# Substitutions in an antibody against a sulfur carrier protein

The target is the molybdopterin synthase sulfur carrier subunit from Micropruina.

Target sequence: MKIRYFAGAAEAAGVTEETIESDFEVTVAELVDQLSADRERLAKVLAVSTLLIDGRPTHVRTEYVSPGAQIDVLPPFAGG

Starting antibody Fv, numbered sequentially along its heavy (H:) and light (L:) chains: VH: QVQLQESGPGLVKPSETLSLTCTVSGFDVEYRILHWVRQAPGKGLEWLGVIIHPDSVQYNTPFTSRLTISVDTSKNQFSLKLSSVTAADTAVYYCARSRNQAIEHWGQGTLVTVSS VL: EIVLTQSPDFQSVTPKEKVTITCRASQSVRRRLHWYQQKPDQSPKLLIKHASTLESGIPSRFSGSGSGTDFTLTINSLEAEDAATYYCQQYHRGLGTFGQGTKLEIK

Predicted complex (target, then binder):
């Protein structure tokens, strides 16, 4: 999985992008938990952010994400 | 140093509501995947349910009408309420945290006895 | 609903022997099957995650294999401390279940 962080999410993550390697699909909730395990500020930002899975917003934290997916993290008020 | 600790009454009367709280440290309950599991004396482990987000809870099928799992973010706790209990609900109750679908951290468990 | 059936329910074992415990799922769980050890009066402890990945701190004599519906936990050289009850567990599509358990006792 490739993760891109926008605006305040990038500041909270400390990077603008990162890669998560996995041999199997995970739920959105599991992905969020993994990304924020050692980053408390990022955990708070992710809780209020819109996540896009291959360009499509997710509404359900139990939805599965494929190992090759592109994830975009869009915090509230993302934009210029 | 993730830690989970169950608390609540050790004795509950039949037909009443069993209420337990899990107090955690080392993480914020709001952002983590948390489970309740129980084990009747001399029996196996029984998964009760999971809270993934305050608005996203899933229950094991036999418990959907009686079980409520919720979080209290201000106290960094999550809780279990099981209504209309009988002697069959006597068990050690564990709270637990999973990561990548595996339950990695377990509380020490608390025995709840349902008796008149 | 997915049912996990373990075999055997109980086994009396000799130290240094190889022990094999099986878990069969009623539907494919792919590799989302995990193994736990529980000693008397203790909380369960994660041994193997995702069918075959050994949890940190677990002795290498433990191993797991399988995918789909048939899974195996193996202890290659049993030690006395391995006397415990072992559970398989799956968490698939937001629903978790445990197998009924396999109790190992030292002969």

All structures and binding outcomes here are computed predictions, and none has been measured.

## 1. L:His92 to Gly

L:His92, in CDR-L3, only grazes target Tyr64. Can its side chain go?

Prediction: The mutant is less likely to bind, by the model. It finds no reliable placement, perhaps because glycine loosens the loop.

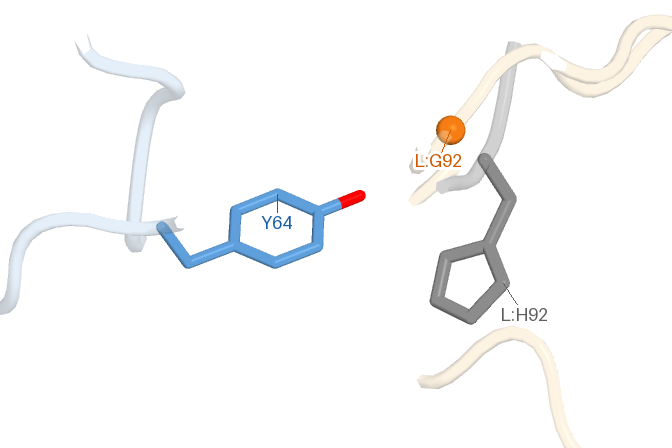
L:His92 to Gly beside target Tyr64, with the old side chain gray, the new residue orange and the target blue. Each close-up shows one of several predicted models, with close polar atoms joined by dashes; a bond that most other predictions lack is treated as absent in the text.

## 2. H:Asp28 to Lys

H:Asp28, in CDR-H1, lies near another negative charge, target Glu40. What does lysine do here?

Prediction: The modelled interaction gets much weaker, with no trustworthy binding geometry. Nearby target Lys44 may repel the new positive charge.

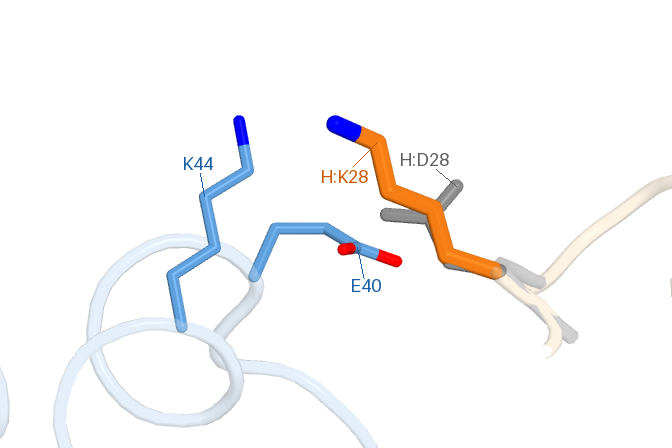
H:Asp28 to Lys, overlaid on the parent pose, with target Glu40 and Lys44.

## 3. H:Asn100 to Leu

H:Asn100, in CDR-H3, brushes target Gln34. How does a nonpolar leucine compare?

Prediction: It is expected to enhance affinity and joins the parent sequence. Leucine nestles against target Val26, Glu30 and Gln34, probably burying more nonpolar surface. H:Arg99 also gains contact with target Gln34, while L:Arg32 leaves target Tyr64.

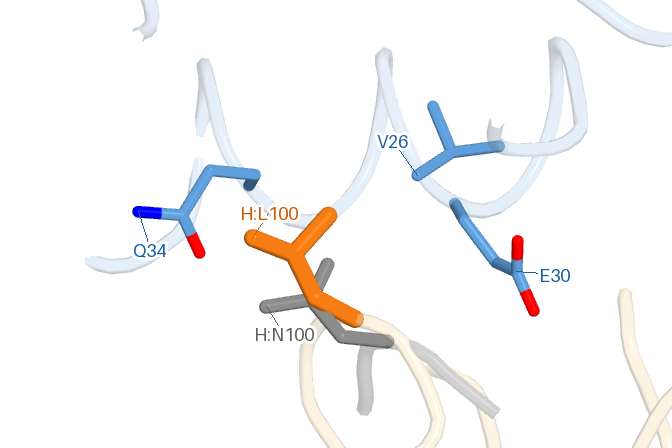
H:Asn100 to Leu among target Val26, Glu30 and Gln34.

## 4. H:Arg32 to Asn

On the target, H:Arg32 of CDR-H1 forms salt bridges with Asp33 and Glu40, hydrogen-bonds to Asp33 and Ser36, and rests against Ala37. Can asparagine stand in?

Prediction: Binding becomes far less likely, by the model, and the pose is uncertain. A short, neutral amide presumably cannot span this network.

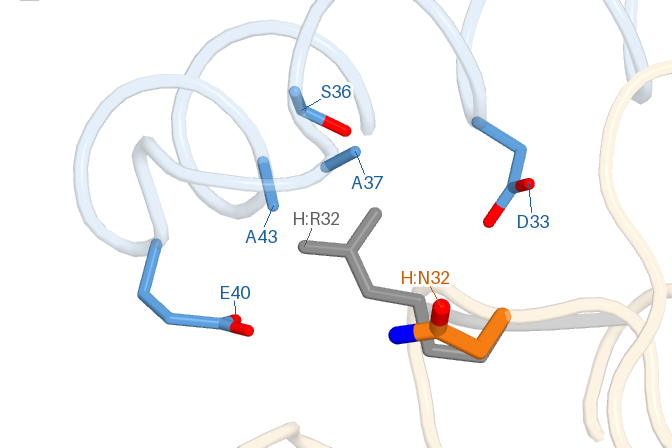
H:Arg32 to Asn on the parent pose, near target Asp33, Ser36 and Glu40.

## 5. H:Arg32 to Asp

What if the same arginine, paired with target Asp33 and Glu40, becomes aspartate?

Prediction: This is expected to reduce affinity sharply. No convincing complex emerges, plausibly because repulsion replaces attraction.

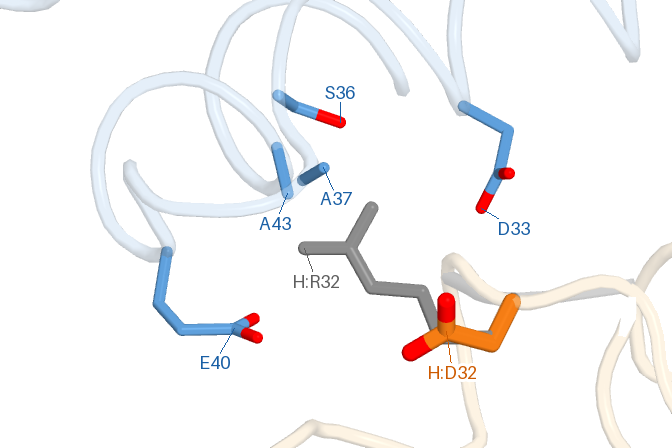
H:Arg32 to Asp on the parent pose, facing target Asp33, Ser36 and Glu40.

## 6. H:Leu100 to Arg and H:Gln101 to Arg

H:Leu100 contacts target Val26, Glu30 and Gln34, and H:Gln101 hydrogen-bonds to that glutamate. Do two arginines suit this patch?

Prediction: The modelled interaction weakens greatly and has no dependable arrangement. Crowding may outweigh charge attraction, though neither substitution can be blamed alone.

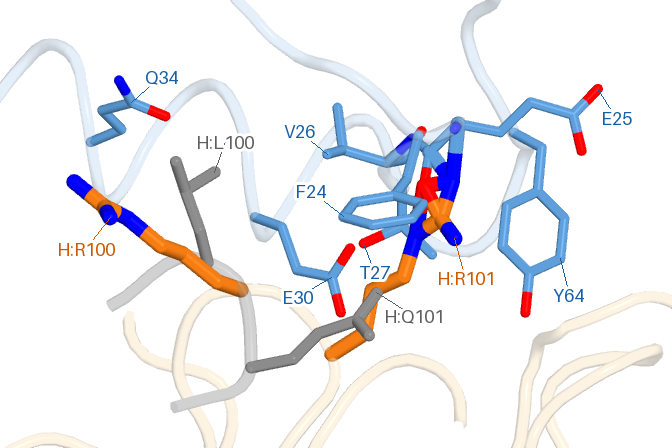
H:Leu100 and H:Gln101 to Arg near target Val26, Glu30 and Gln34.

## 7. H:Arg99 to His

H:Arg99, in CDR-H3, lies against target Gln34 and hydrogen-bonds to it. What changes with histidine?

Prediction: Affinity is expected to fall. Histidine bonds to target Asp33 instead. Although H:His53 and H:Gln58 gain contacts, H:Leu100 leaves target Val26 and Gln34, and L:Arg31 loses its salt bridge to target Asp23. Those losses probably dominate.

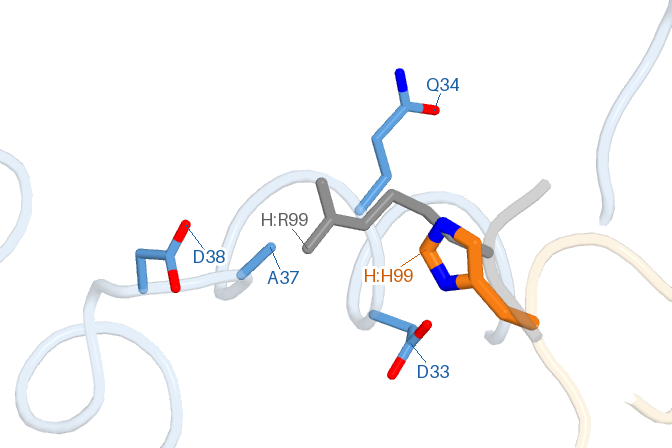
H:Arg99 to His beside target Asp33 and Gln34.

## 8. L:Arg30 to His

L:Arg30, in CDR-L1, just reaches target Glu25. Does histidine make a difference?

Prediction: Expected affinity is about the same, and the parent sequence stays. Histidine makes no lasting contact, and H:Ile52 leaves target Ala29. The substituted position seems peripheral.

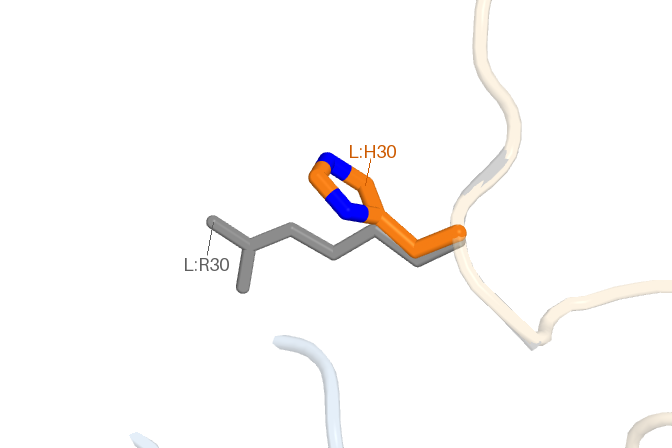
L:Arg30 to His, with the parent laid onto the new pose and no target residue close enough to draw.

## 9. H:Ile33 to Arg

H:Ile33, in CDR-H1, sits against target Ala29, Glu30 and Asp33. How does arginine fare beside these acids?

Prediction: By the model, this mutant is far less likely to bind, and its placement is unresolved. The site probably needs compact packing more than charge.

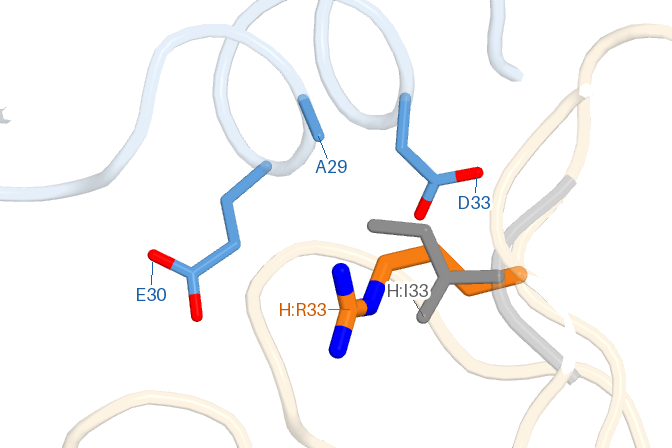
H:Ile33 to Arg with target Ala29, Glu30 and Asp33.

## 10. H:Arg32 to His

Can histidine take over the bonds from H:Arg32 to target Asp33, Ser36 and Glu40?

Prediction: A large drop in affinity is expected, with no clear binding mode. Histidine, shorter and mostly neutral, likely lacks both reach and charge.

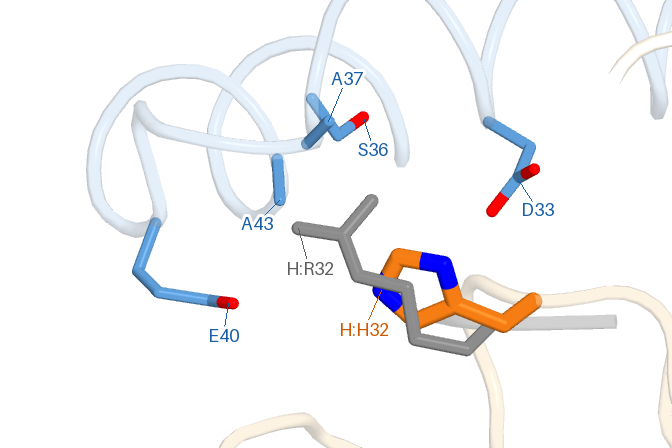
H:Arg32 to His near target Asp33, Ser36 and Glu40.

## 11. H:Arg97 to Ala

H:Arg97, in CDR-H3, only skims target Asp33 and Ala37. What follows from trimming it to alanine?

Prediction: The modelled interaction gets far weaker, leaving the pose in doubt. Such light contacts do not explain this; arginine may support the loop or offset the target's negative charge.

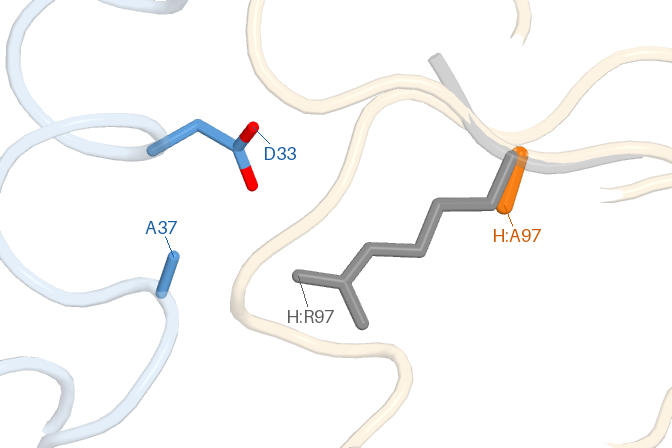
H:Arg97 to Ala on the parent pose, with target Asp33 and Ala37.

## 12. H:Arg32 to Gly and L:Arg30 to Gly

H:Arg32 bonds to target Asp33, Ser36 and Glu40, while L:Arg30 grazes target Glu25. What if both become glycine?

Prediction: The pair is expected to reduce affinity. Neither glycine holds a contact, and H:Tyr31 leaves target Ala43 and Lys44. However, H:Arg97 gains a salt bridge to target Asp33 and H:Asp28 moves clear of target Glu40, which may explain why the loss is milder than in the other H:Arg32 mutants.

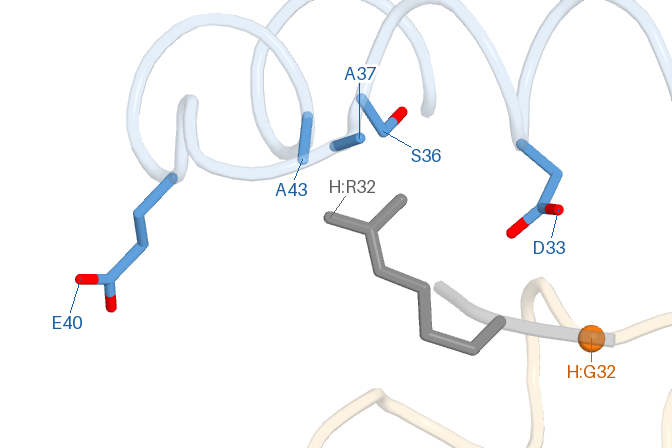
H:Arg32 to Gly opposite target Asp33, Ser36 and Glu40.

## 13. H:Ile33 to Asn and H:Arg99 to Asn

H:Ile33 touches target Ala29, Glu30 and Asp33, and H:Arg99 bonds to target Gln34. Will asparagine serve at both positions?

Prediction: Binding is much less likely, by the model, which cannot place the antibody reliably. Lost packing and reach may both matter, but their effects cannot be separated.

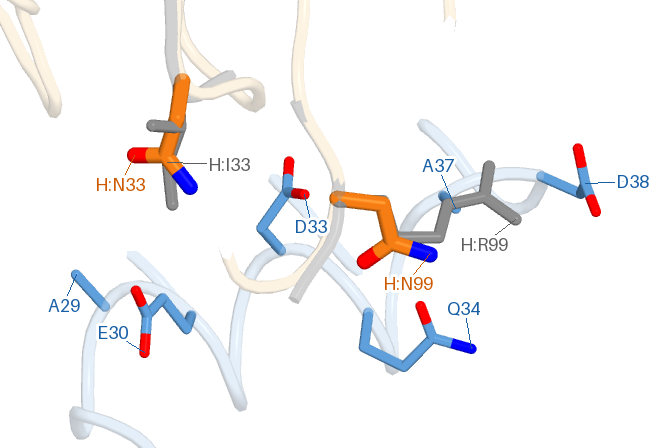
H:Ile33 and H:Arg99 to Asn on the parent pose, near target Ala29, Glu30, Asp33 and Gln34.

## 14. H:Pro54 to Gly and H:Ser56 to Glu

In CDR-H2, H:Pro54 has no persistent target contact and H:Ser56 brushes target Thr62. What do glycine and glutamate bring?

Prediction: The modelled interaction gets stronger, and both enter the parent sequence. H:Glu56 rests against target Thr62, while H:Gly54 stays unengaged. H:His53 replaces H:Ile52 against target Ala29 and hydrogen-bonds to its backbone, and the H:Asp28 backbone bonds to target Glu40. The loop may settle differently, though neither substitution is tested alone.

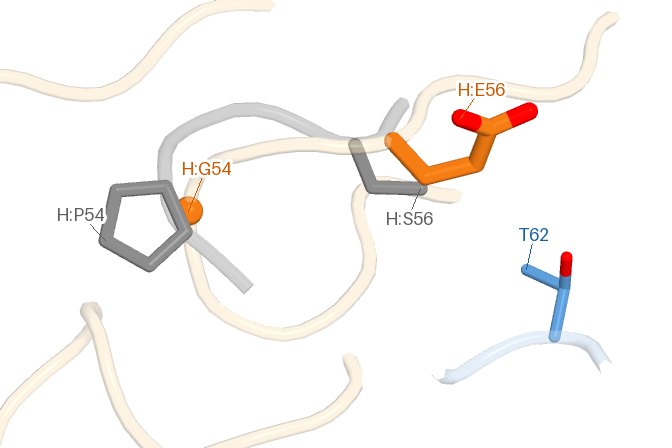
H:Pro54 to Gly and H:Ser56 to Glu with target Thr62.

## 15. L:His92 to Asp

L:His92 now lies against target Tyr64. How does aspartate compare?

Prediction: It is expected to reduce affinity, despite a hydrogen bond to target Tyr64 and a salt bridge gained between L:Arg30 and target Glu25. Together with the glycine mutant, this suggests that the histidine ring matters.

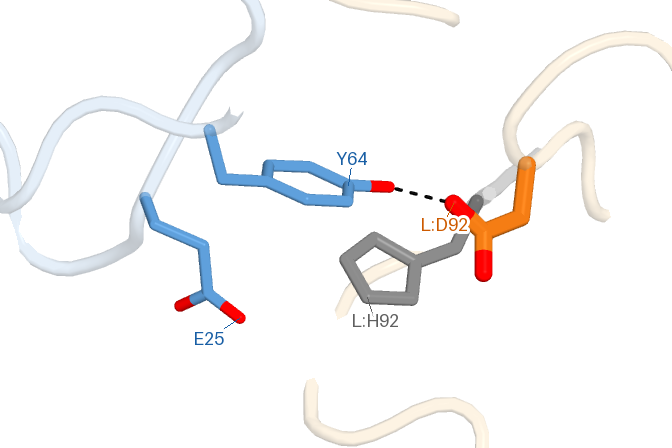
L:His92 to Asp with target Glu25 and Tyr64.

## 16. H:His53 to Gln

H:His53, in CDR-H2, touches target Ala29 and Val32 and hydrogen-bonds to the former's backbone. What happens with glutamine?

Prediction: The mutant is more likely to bind, by the model, and is kept. Glutamine retains both interactions with target Ala29 but loses Val32. The contacts do not explain the gain; a flexible amide may bond with less strain.

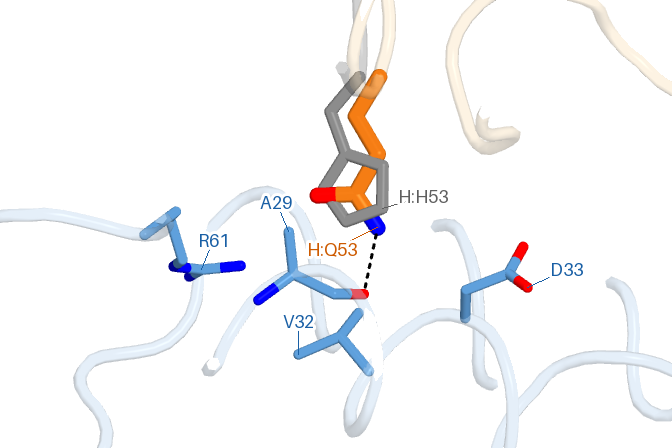
H:His53 to Gln beside target Ala29 and Val32.

## What this target wants

The best design carries H:His53 to Gln, H:Pro54 to Gly, H:Ser56 to Glu and H:Asn100 to Leu. Its interface is confidently predicted, and its modelled interaction is far stronger than the starting antibody's.

Final sequence: VH: QVQLQESGPGLVKPSETLSLTCTVSGFDVEYRILHWVRQAPGKGLEWLGVIIQGDEVQYNTPFTSRLTISVDTSKNQFSLKLSSVTAADTAVYYCARSRLQAIEHWGQGTLVTVSS VL: EIVLTQSPDFQSVTPKEKVTITCRASQSVRRRLHWYQQKPDQSPKLLIKHASTLESGIPSRFSGSGSGTDFTLTINSLEAEDAATYYCQQYHRGLGTFGQGTKLEIK

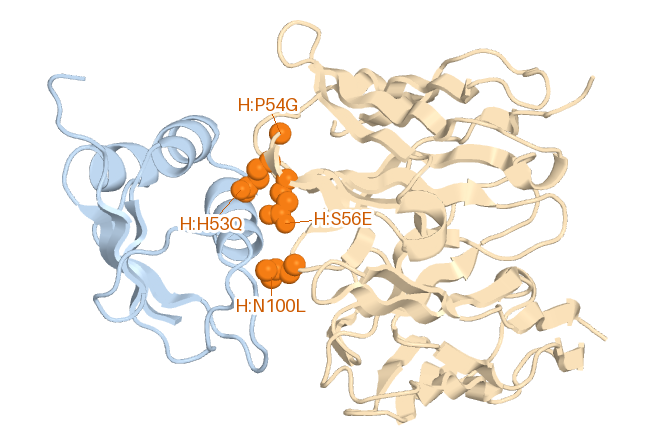
The final complex, with the target pale blue, the antibody pale orange and the substituted side chains as orange spheres.

The predictions favor long, positive arginines near the target's acidic helix: H:Arg32 at target Asp33 and Ser36, H:Arg99 at target Gln34, and H:Arg97 despite its sparse contacts. Around target Glu30, they favor nonpolar packing from H:Ile33 and H:Leu100, alongside the hydrogen bond from H:Gln101. They also prefer an amide at H:Gln53 for the backbone of target Ala29, H:Gly54 and H:Glu56 as a pair, and the L:His92 ring against target Tyr64.

They disfavor shortening those heavy-chain arginines or trading the L:His92 ring for an acid. They also argue against adding positive charge merely because a target acid is near, whether at H:Asp28, at H:Ile33, or at H:Leu100 and H:Gln101 together.